A binder to this site on the PLAT domain-containing protein from Paenibacillus faces a chemically mixed surface. Its strands display acidic and basic side chains among aliphatic and aromatic ones, while the adjoining loops are rich in serine and glycine. Covering such a surface means burying nonpolar groups while compensating polar ones for the water they lose.

The target sequence is: MIKKFSAILLTGVLAMSLATSAYAANESLQVISEPGEDNTAGSISGQDKEGKFTFFTTQSGGLNYAKAAVLSSCGGAPIDLEIKGVGSITKAIKLSSSCTYKVRLWNETGGTAKAFLRNWE

The binder, a 125-residue nanobody, starts as: EVQLVESGGGVVQPGGSLRLSCAASGFTFSRADLWWYRQAAGIERELIASIWEDGSIHYVDSVKGRFTISRDNSENTMYLQMNSLRAEDTGLYYCAKFGFPPRSGLDTWSVDYYWGQGTLVTVSS

Computed backbone of the complex, before any changes:
Amino acid sequence: MIKKFSAILLTGVLAMSLATSAYAANESLQVISEPGEDNTAGSISGQDKEGKFTFFTTQSGGLNYAKAAVLSSCGGAPIDLEIKGVGSITKAIKLSSSCTYKVRLWNETGGTAKAFLRNWE
Amino acid sequence: EVQLVESGGGVVQPGGSLRLSCAASGFTFSRADLWWYRQAAGIERELIASIWEDGSIHYVDSVKGRFTISRDNSENTMYLQMNSLRAEDTGLYYCAKFGFPPRSGLDTWSVDYYWGQGTLVTVSS
Repeated sequence: MIKKFSAILLTGVLAMSLATSAYAANESLQVISEPGEDNTAGSISGQDKEGKFTFFTTQSGGLNYAKAAVLSSCGGAPIDLEIKGVGSITKAIKLSSSCTYKVRLWNETGGTAKAFLRNWE
Repeated sequence: EVQLVESGGGVVQPGGSLRLSCAASGFTFSRADLWWYRQAAGIERELIASIWEDGSIHYVDSVKGRFTISRDNSENTMYLQMNSLRAEDTGLYYCAKFGFPPRSGLDTWSVDYYWGQGTLVTVSS
């Protein structure tokens, strides 16, 4: 009969190791900015694989100008996008599992602007 | 006008401590995401730590457990508490803030980040 104490330790260590290894999960975020707003949402973690950054503007009957950026907690050059007029841009970006990411969306004028970031393709 | 002014640098012995400050003006501090970088002689600036508007924090491995980043939104100031300093921590320390480039700009880092002038930290026996 194996010692009761040894079985408990193995079970405890395995459970904690699995929990602390944290299952990588699909995460996404959305930011919405009305004209004159500079809104942000975040953060999500990377999965060391390709994610998608989508940014679009909507019809306003006038001029449209907006910018969106992905910022990393690990620093480095942000990925920023600009739309003049009504349109959309989608970028594939690799998001590192050691970093967290947020989106910032500045809408100077026009219709509602929206941006999405997800950590999977 | 965005301004970032670092202070608190100085000369300390290995194992010593310093507290750096980054005083900010010209933007809504409580909505800003902020970074500390350092630059040793002959090397590009390297990330040290970040603190975002929601208070979430990131450290590079080389400073984890020794450095603590914080912010005080009522004083428009970010801090870096540096403990257990080592010779390799010697360098010019900068705070940085993100800002969107000008509408017509094609500039890269200098437009996307605003930088202070830096404060010098020297760790020597």

Residues are numbered sequentially along each chain, not by an antibody scheme. All structures and effects on binding described here come from computation, not experiment. Each variant is made from, and compared with, the best design so far, called the incumbent.

The change F98Y adds a hydroxyl to a CDR3 ring that rests against the target's Ala69, Leu71, Pro78 and Arg104. It is predicted to be strongly deleterious. The variant cannot be placed reliably on the target, perhaps because this largely nonpolar patch accommodates a hydroxyl poorly.

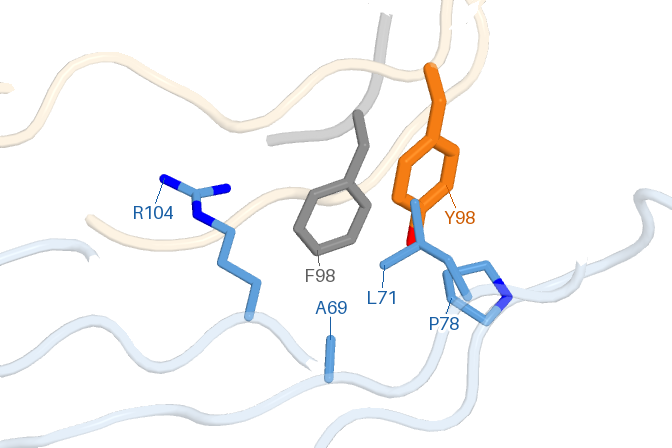
F98Y, with the old side chain gray, the new one orange, and target residues Ala69, Leu71, Pro78 and Arg104 blue. Each close-up shows one of several predicted models, with close polar atoms joined by dashes; the text counts only contacts that most of the models share.

In CDR2, H58N replaces a histidine lying against the target's Ser73 and Cys74. The predicted effect is severely deleterious, and no dependable binding mode emerges. The smaller amide probably cannot cover this loop as the flat imidazole does.

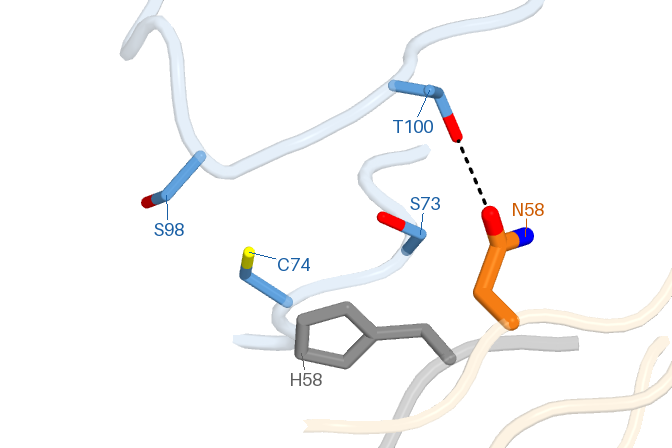
H58N beside target residues Ser73, Cys74, Ser98 and Thr100.

E53D shortens a CDR2 acid that only grazes the target's Thr40 and Lys102. This change is predicted to be beneficial and is carried forward. Asp53 forms a salt bridge with Lys102, which suggests that the shorter side chain holds the same charge in a more useful place.

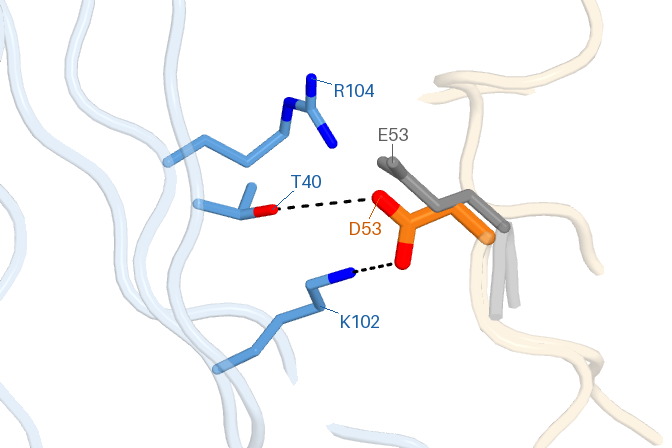
E53D with target residues Thr40, Lys102 and Arg104.

Asp33 of CDR1 leans on the target's Lys102 and forms salt bridges with it and with Arg104. Substituting an aromatic ring, D33F, is predicted to be highly deleterious. No credible complex results, plausibly because a bulky neutral group crowds two basic residues while depriving them of a countercharge.

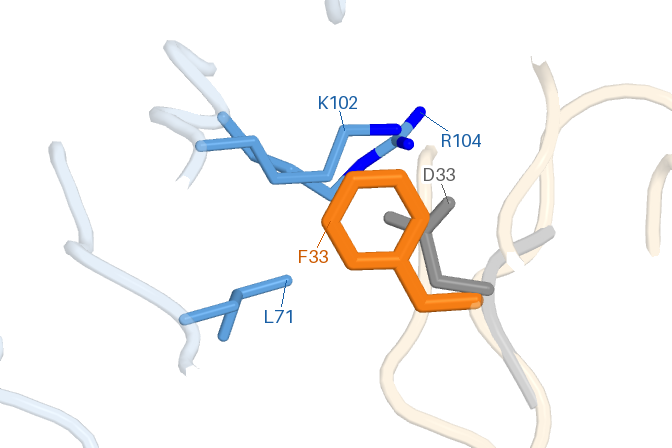
D33F, superposed on the earlier design's pose, with target residues Leu71, Lys102 and Arg104.

F100M puts a flexible thioether in place of a CDR3 ring that spans the target's Lys67, Ala68, Ala69, Arg104 and Trp106. The change is predicted to be deleterious. Methionine retains only Lys67 and Trp106, and the binder's Trp35 loses its hydrogen bond to the backbone of target Ser72. A narrow chain seems unable to cover these strands as a ring does.

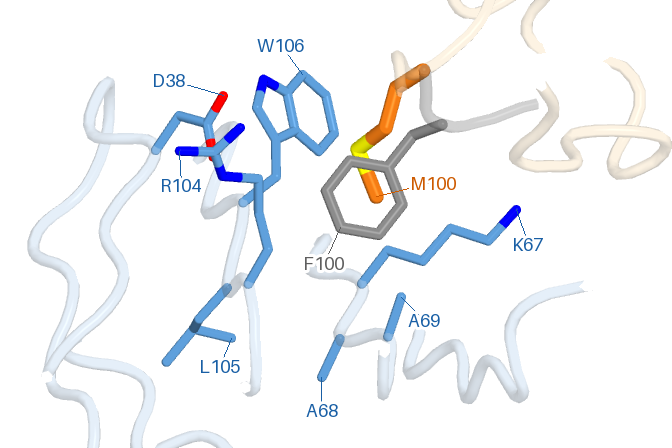
F100M among target residues including Lys67, Ala69, Arg104 and Trp106.

R31E reverses a charge in CDR1. Arg31 hydrogen-bonds to the backbone of target Asp38 and, through its own backbone, to target Arg104, whose positive charge lies close by. The reversal is predicted to be strongly deleterious, leaving no trustworthy pose. Any relief of repulsion is apparently outweighed by losing a hydrogen-bond donor and bringing an acid near Asp38.

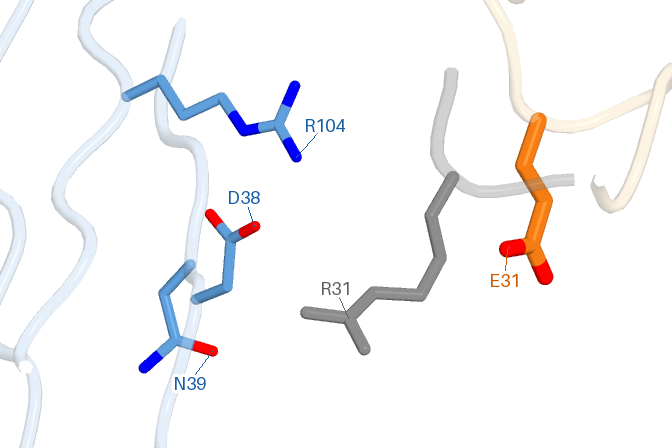
R31E with target residues Asp38, Asn39 and Arg104.

In CDR3, R103D replaces an arginine that lies against the target's Glu108 and pairs with its charge. The prediction is deleterious. Asp103 forms a salt bridge with target Arg104 but approaches the like charge of Asp38. The binder's Pro102 and Trp109 gain contacts, whereas its Arg31 and Asp33 lose their bonds to Arg104, so the new acid may be competing with CDR1 for that partner.

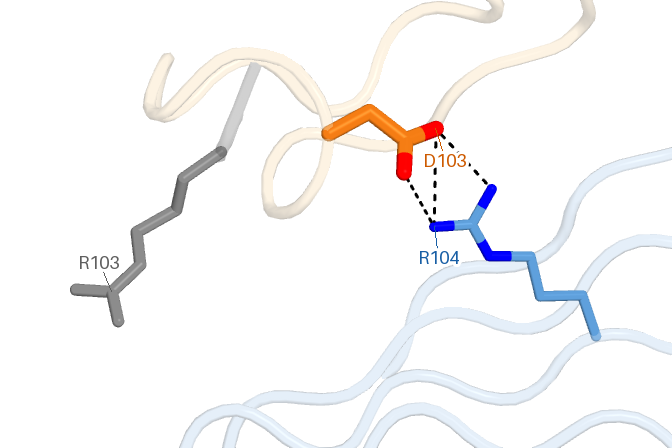
R103D and target Arg104, with the old binder superposed on the new pose.

F98Y is now made in the incumbent carrying Asp53, where Phe98 still meets the target's Ala69, Leu71, Pro78 and Arg104. It is predicted to be severely deleterious. Tyrosine keeps the nonpolar partners and hydrogen-bonds to target Asp80, but no longer packs against Arg104. The new bond presumably fails to repay the cost of desolvating and accommodating the hydroxyl.

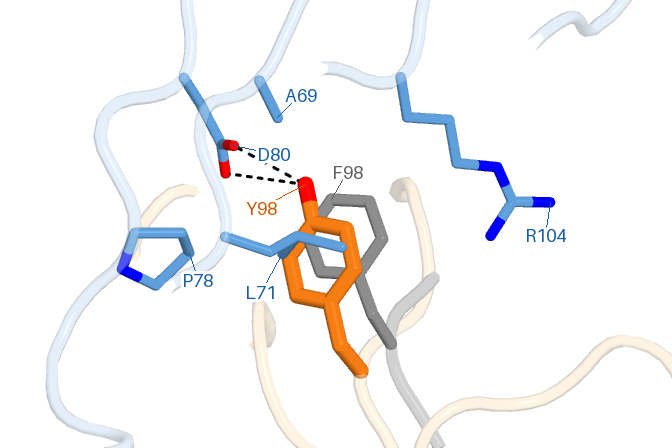
F98Y with target residues Ala69, Leu71, Pro78, Asp80 and Arg104.

Tyr113 of CDR3 sits on the target's Gly76 and hydrogen-bonds to its backbone. For Y113N, the predicted effect is highly deleterious, and the binder's placement becomes uncertain. Asparagine can also donate a hydrogen bond, but it probably lacks both the reach and the flat surface needed here.

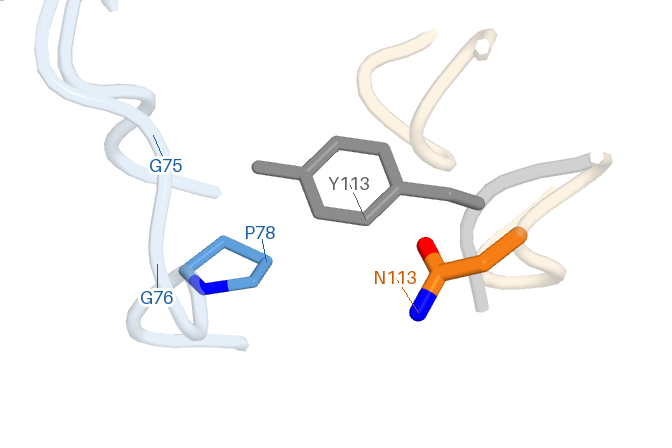
Y113N, superposed on the earlier design's pose, with target residues Gly75, Gly76 and Pro78.

V111L enlarges a CDR3 residue that has no persistent contact with the target. The change is predicted to be strongly deleterious, with no reliable complex. Contacts do not explain this result, though the β-branched valine may help to shape the loop.

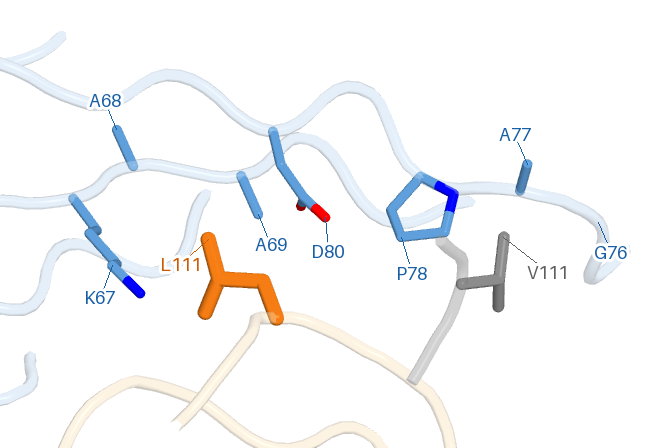
V111L, superposed on the earlier design's pose, near target residues including Lys67, Pro78 and Asp80.

W35V removes the CDR1 indole that hydrogen-bonds to the backbone of target Ser72. A severely deleterious effect is predicted, and no convincing pose remains. Valine is much smaller and has no side-chain donor, and either deficit could be responsible.

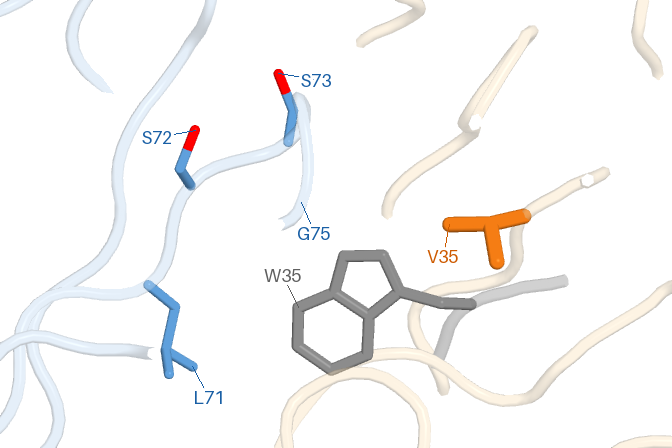
W35V with target residues Leu71, Ser72, Ser73 and Gly75.

S56T adds a methyl group to a CDR2 serine that does not consistently touch the target. Predicted to be beneficial, it joins E53D in the incumbent. Thr56 packs against target Thr100, probably extending the edge of the interface while preserving the hydroxyl.

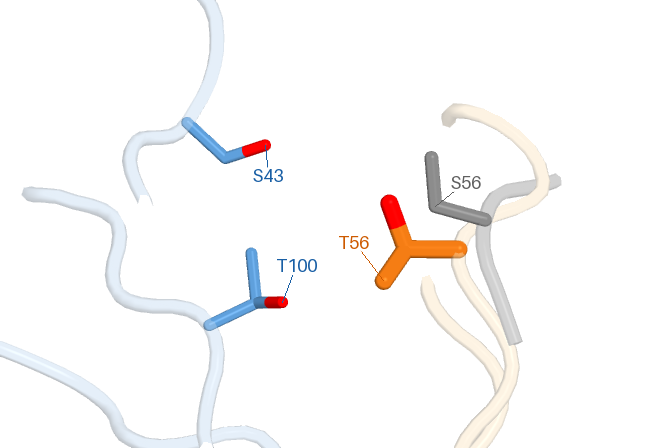
S56T with target residues Ser43 and Thr100.

W35L puts leucine in place of the tryptophan bonded to the backbone of target Ser72. This is predicted to be strongly deleterious. Leu35 makes no lasting target contact, and the binder's Tyr37 loses its hydrogen bond to Gly76, while its Ser50 and Trp52 lose packing against Ser73 and Thr100, respectively. Taken with the valine variant, this suggests that hydrophobicity alone cannot replace an indole that helps to seat its neighbors.

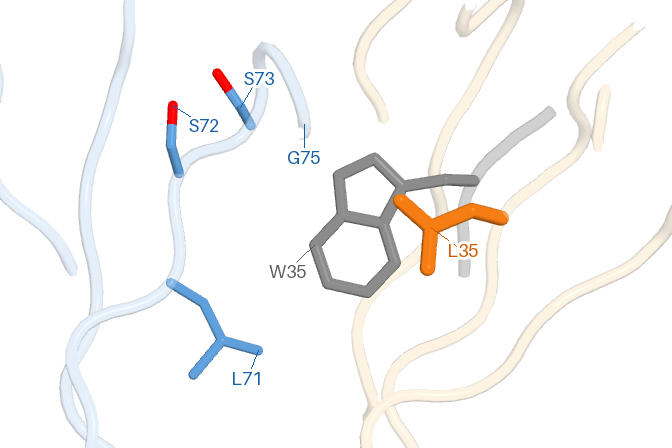
W35L with target residues Leu71, Ser72, Ser73 and Gly75.

F98N exchanges the ring contacting the target's Ala69, Leu71, Pro78 and Arg104 for a small amide. The prediction is highly deleterious. Asn98 merely brushes Leu71, and the binder shifts: its Trp109 reaches target Trp106, but its Asp33 loses packing and its Trp35 loses the bond to Ser72. Together with the tyrosine variants, this points to a preference for a fully nonpolar ring.

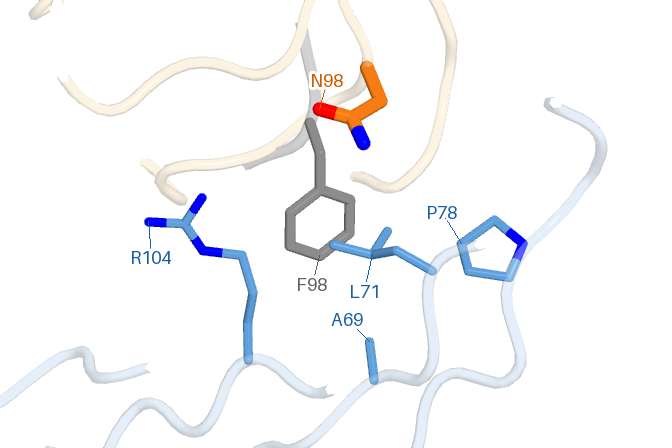
F98N with target residues Ala69, Leu71, Pro78 and Arg104.

W109E introduces an acid in CDR3 where tryptophan only skims the target's Lys67. The change is predicted to be roughly neutral and is not retained. Glu109 finds no regular partner, so the position seems to contribute little in this incumbent.

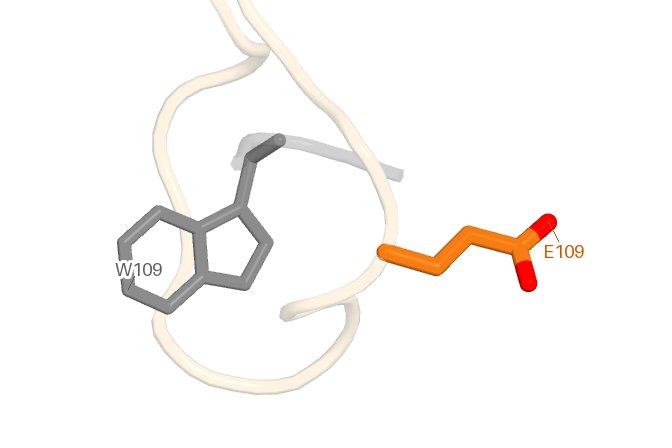
W109E, with the old binder superposed on the new pose and no target residue near enough to draw.

F100L substitutes a branched aliphatic group for the ring lying across the target's Lys67, Ala68, Ala69, Arg104 and Trp106. It is predicted to be deleterious. Leucine keeps only Trp106. The binder's Phe98 and Leu106 gain contacts, but its Asp33, Trp35 and Ser50 lose interactions along the target's Leu71 to Ser73. As with methionine, reduced coverage here appears to loosen the interface elsewhere.

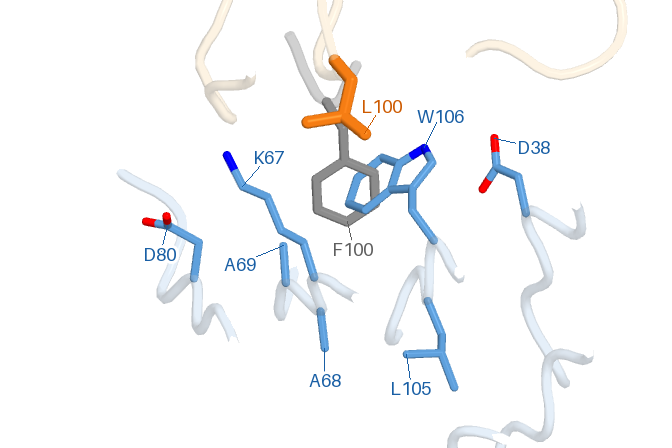
F100L among target residues including Lys67, Ala68, Ala69 and Trp106.

P101R replaces a CDR3 proline in marginal contact with the target's Lys67. This change is predicted to be beneficial and is kept. Arg101 itself has no stable target contact, but the binder's Phe100 trades Ala68 for Asp38, and its Thr108 meets Tyr65. Meanwhile, the binder's Arg103 gives up Tyr65 and the Glu108 salt bridge and sits near the like charge of Lys67. These mixed effects offer no clear explanation, although removing proline's backbone constraint may let the loop settle differently.

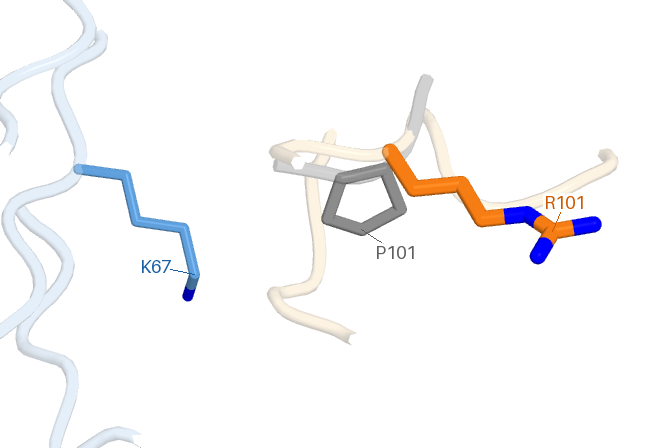
P101R beside target Lys67.

The best design overall combines E53D, S56T and P101R, and its predicted binding is far better than that of the starting design. Its sequence is: EVQLVESGGGVVQPGGSLRLSCAASGFTFSRADLWWYRQAAGIERELIASIWDDGTIHYVDSVKGRFTISRDNSENTMYLQMNSLRAEDTGLYYCAKFGFRPRSGLDTWSVDYYWGQGTLVTVSS

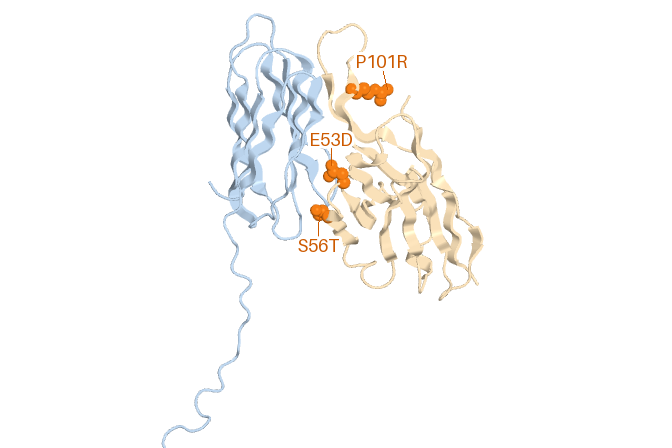
The final complex, with the target pale blue, the binder pale orange, and side chains that differ from the start as orange spheres.

The predictions favor a binder that covers the target's strands with nonpolar rings: Phe98 over Ala69, Leu71 and the neighboring Pro78, and Phe100 across Lys67, Arg104 and Trp106. Beside these, they favor short acids at binder positions 33 and 53 to pair with the target's Lys102 and Arg104, together with Arg31 as a donor to the backbone of target Asp38.

Along the target's Ser72 to Gly76, the favored side chains mostly combine aromatic bulk with hydrogen bonding to backbone. The binder's Trp35 and Tyr113 serve this purpose, with His58 packing alongside and Thr56 reaching target Thr100. Its Tyr37, Leu47, Ser50 and Trp52 also line this region in the confidently modelled final complex, but their importance is untested. In CDR3, the predictions prefer arginine to proline at 101 and valine to leucine at 111. The binder's Val111 and Trp109 both pack against the target in the final model, so the earlier tolerance at 109 may not persist.

The changes to avoid, on these predictions, are polar groups at binder position 98, nonaromatic replacements at 35, 58, 100 and 113, acids at 31 and 103, and a bulky nonpolar residue at 33. A new hydrogen bond or salt bridge is not expected to improve binding by itself when it displaces established contacts.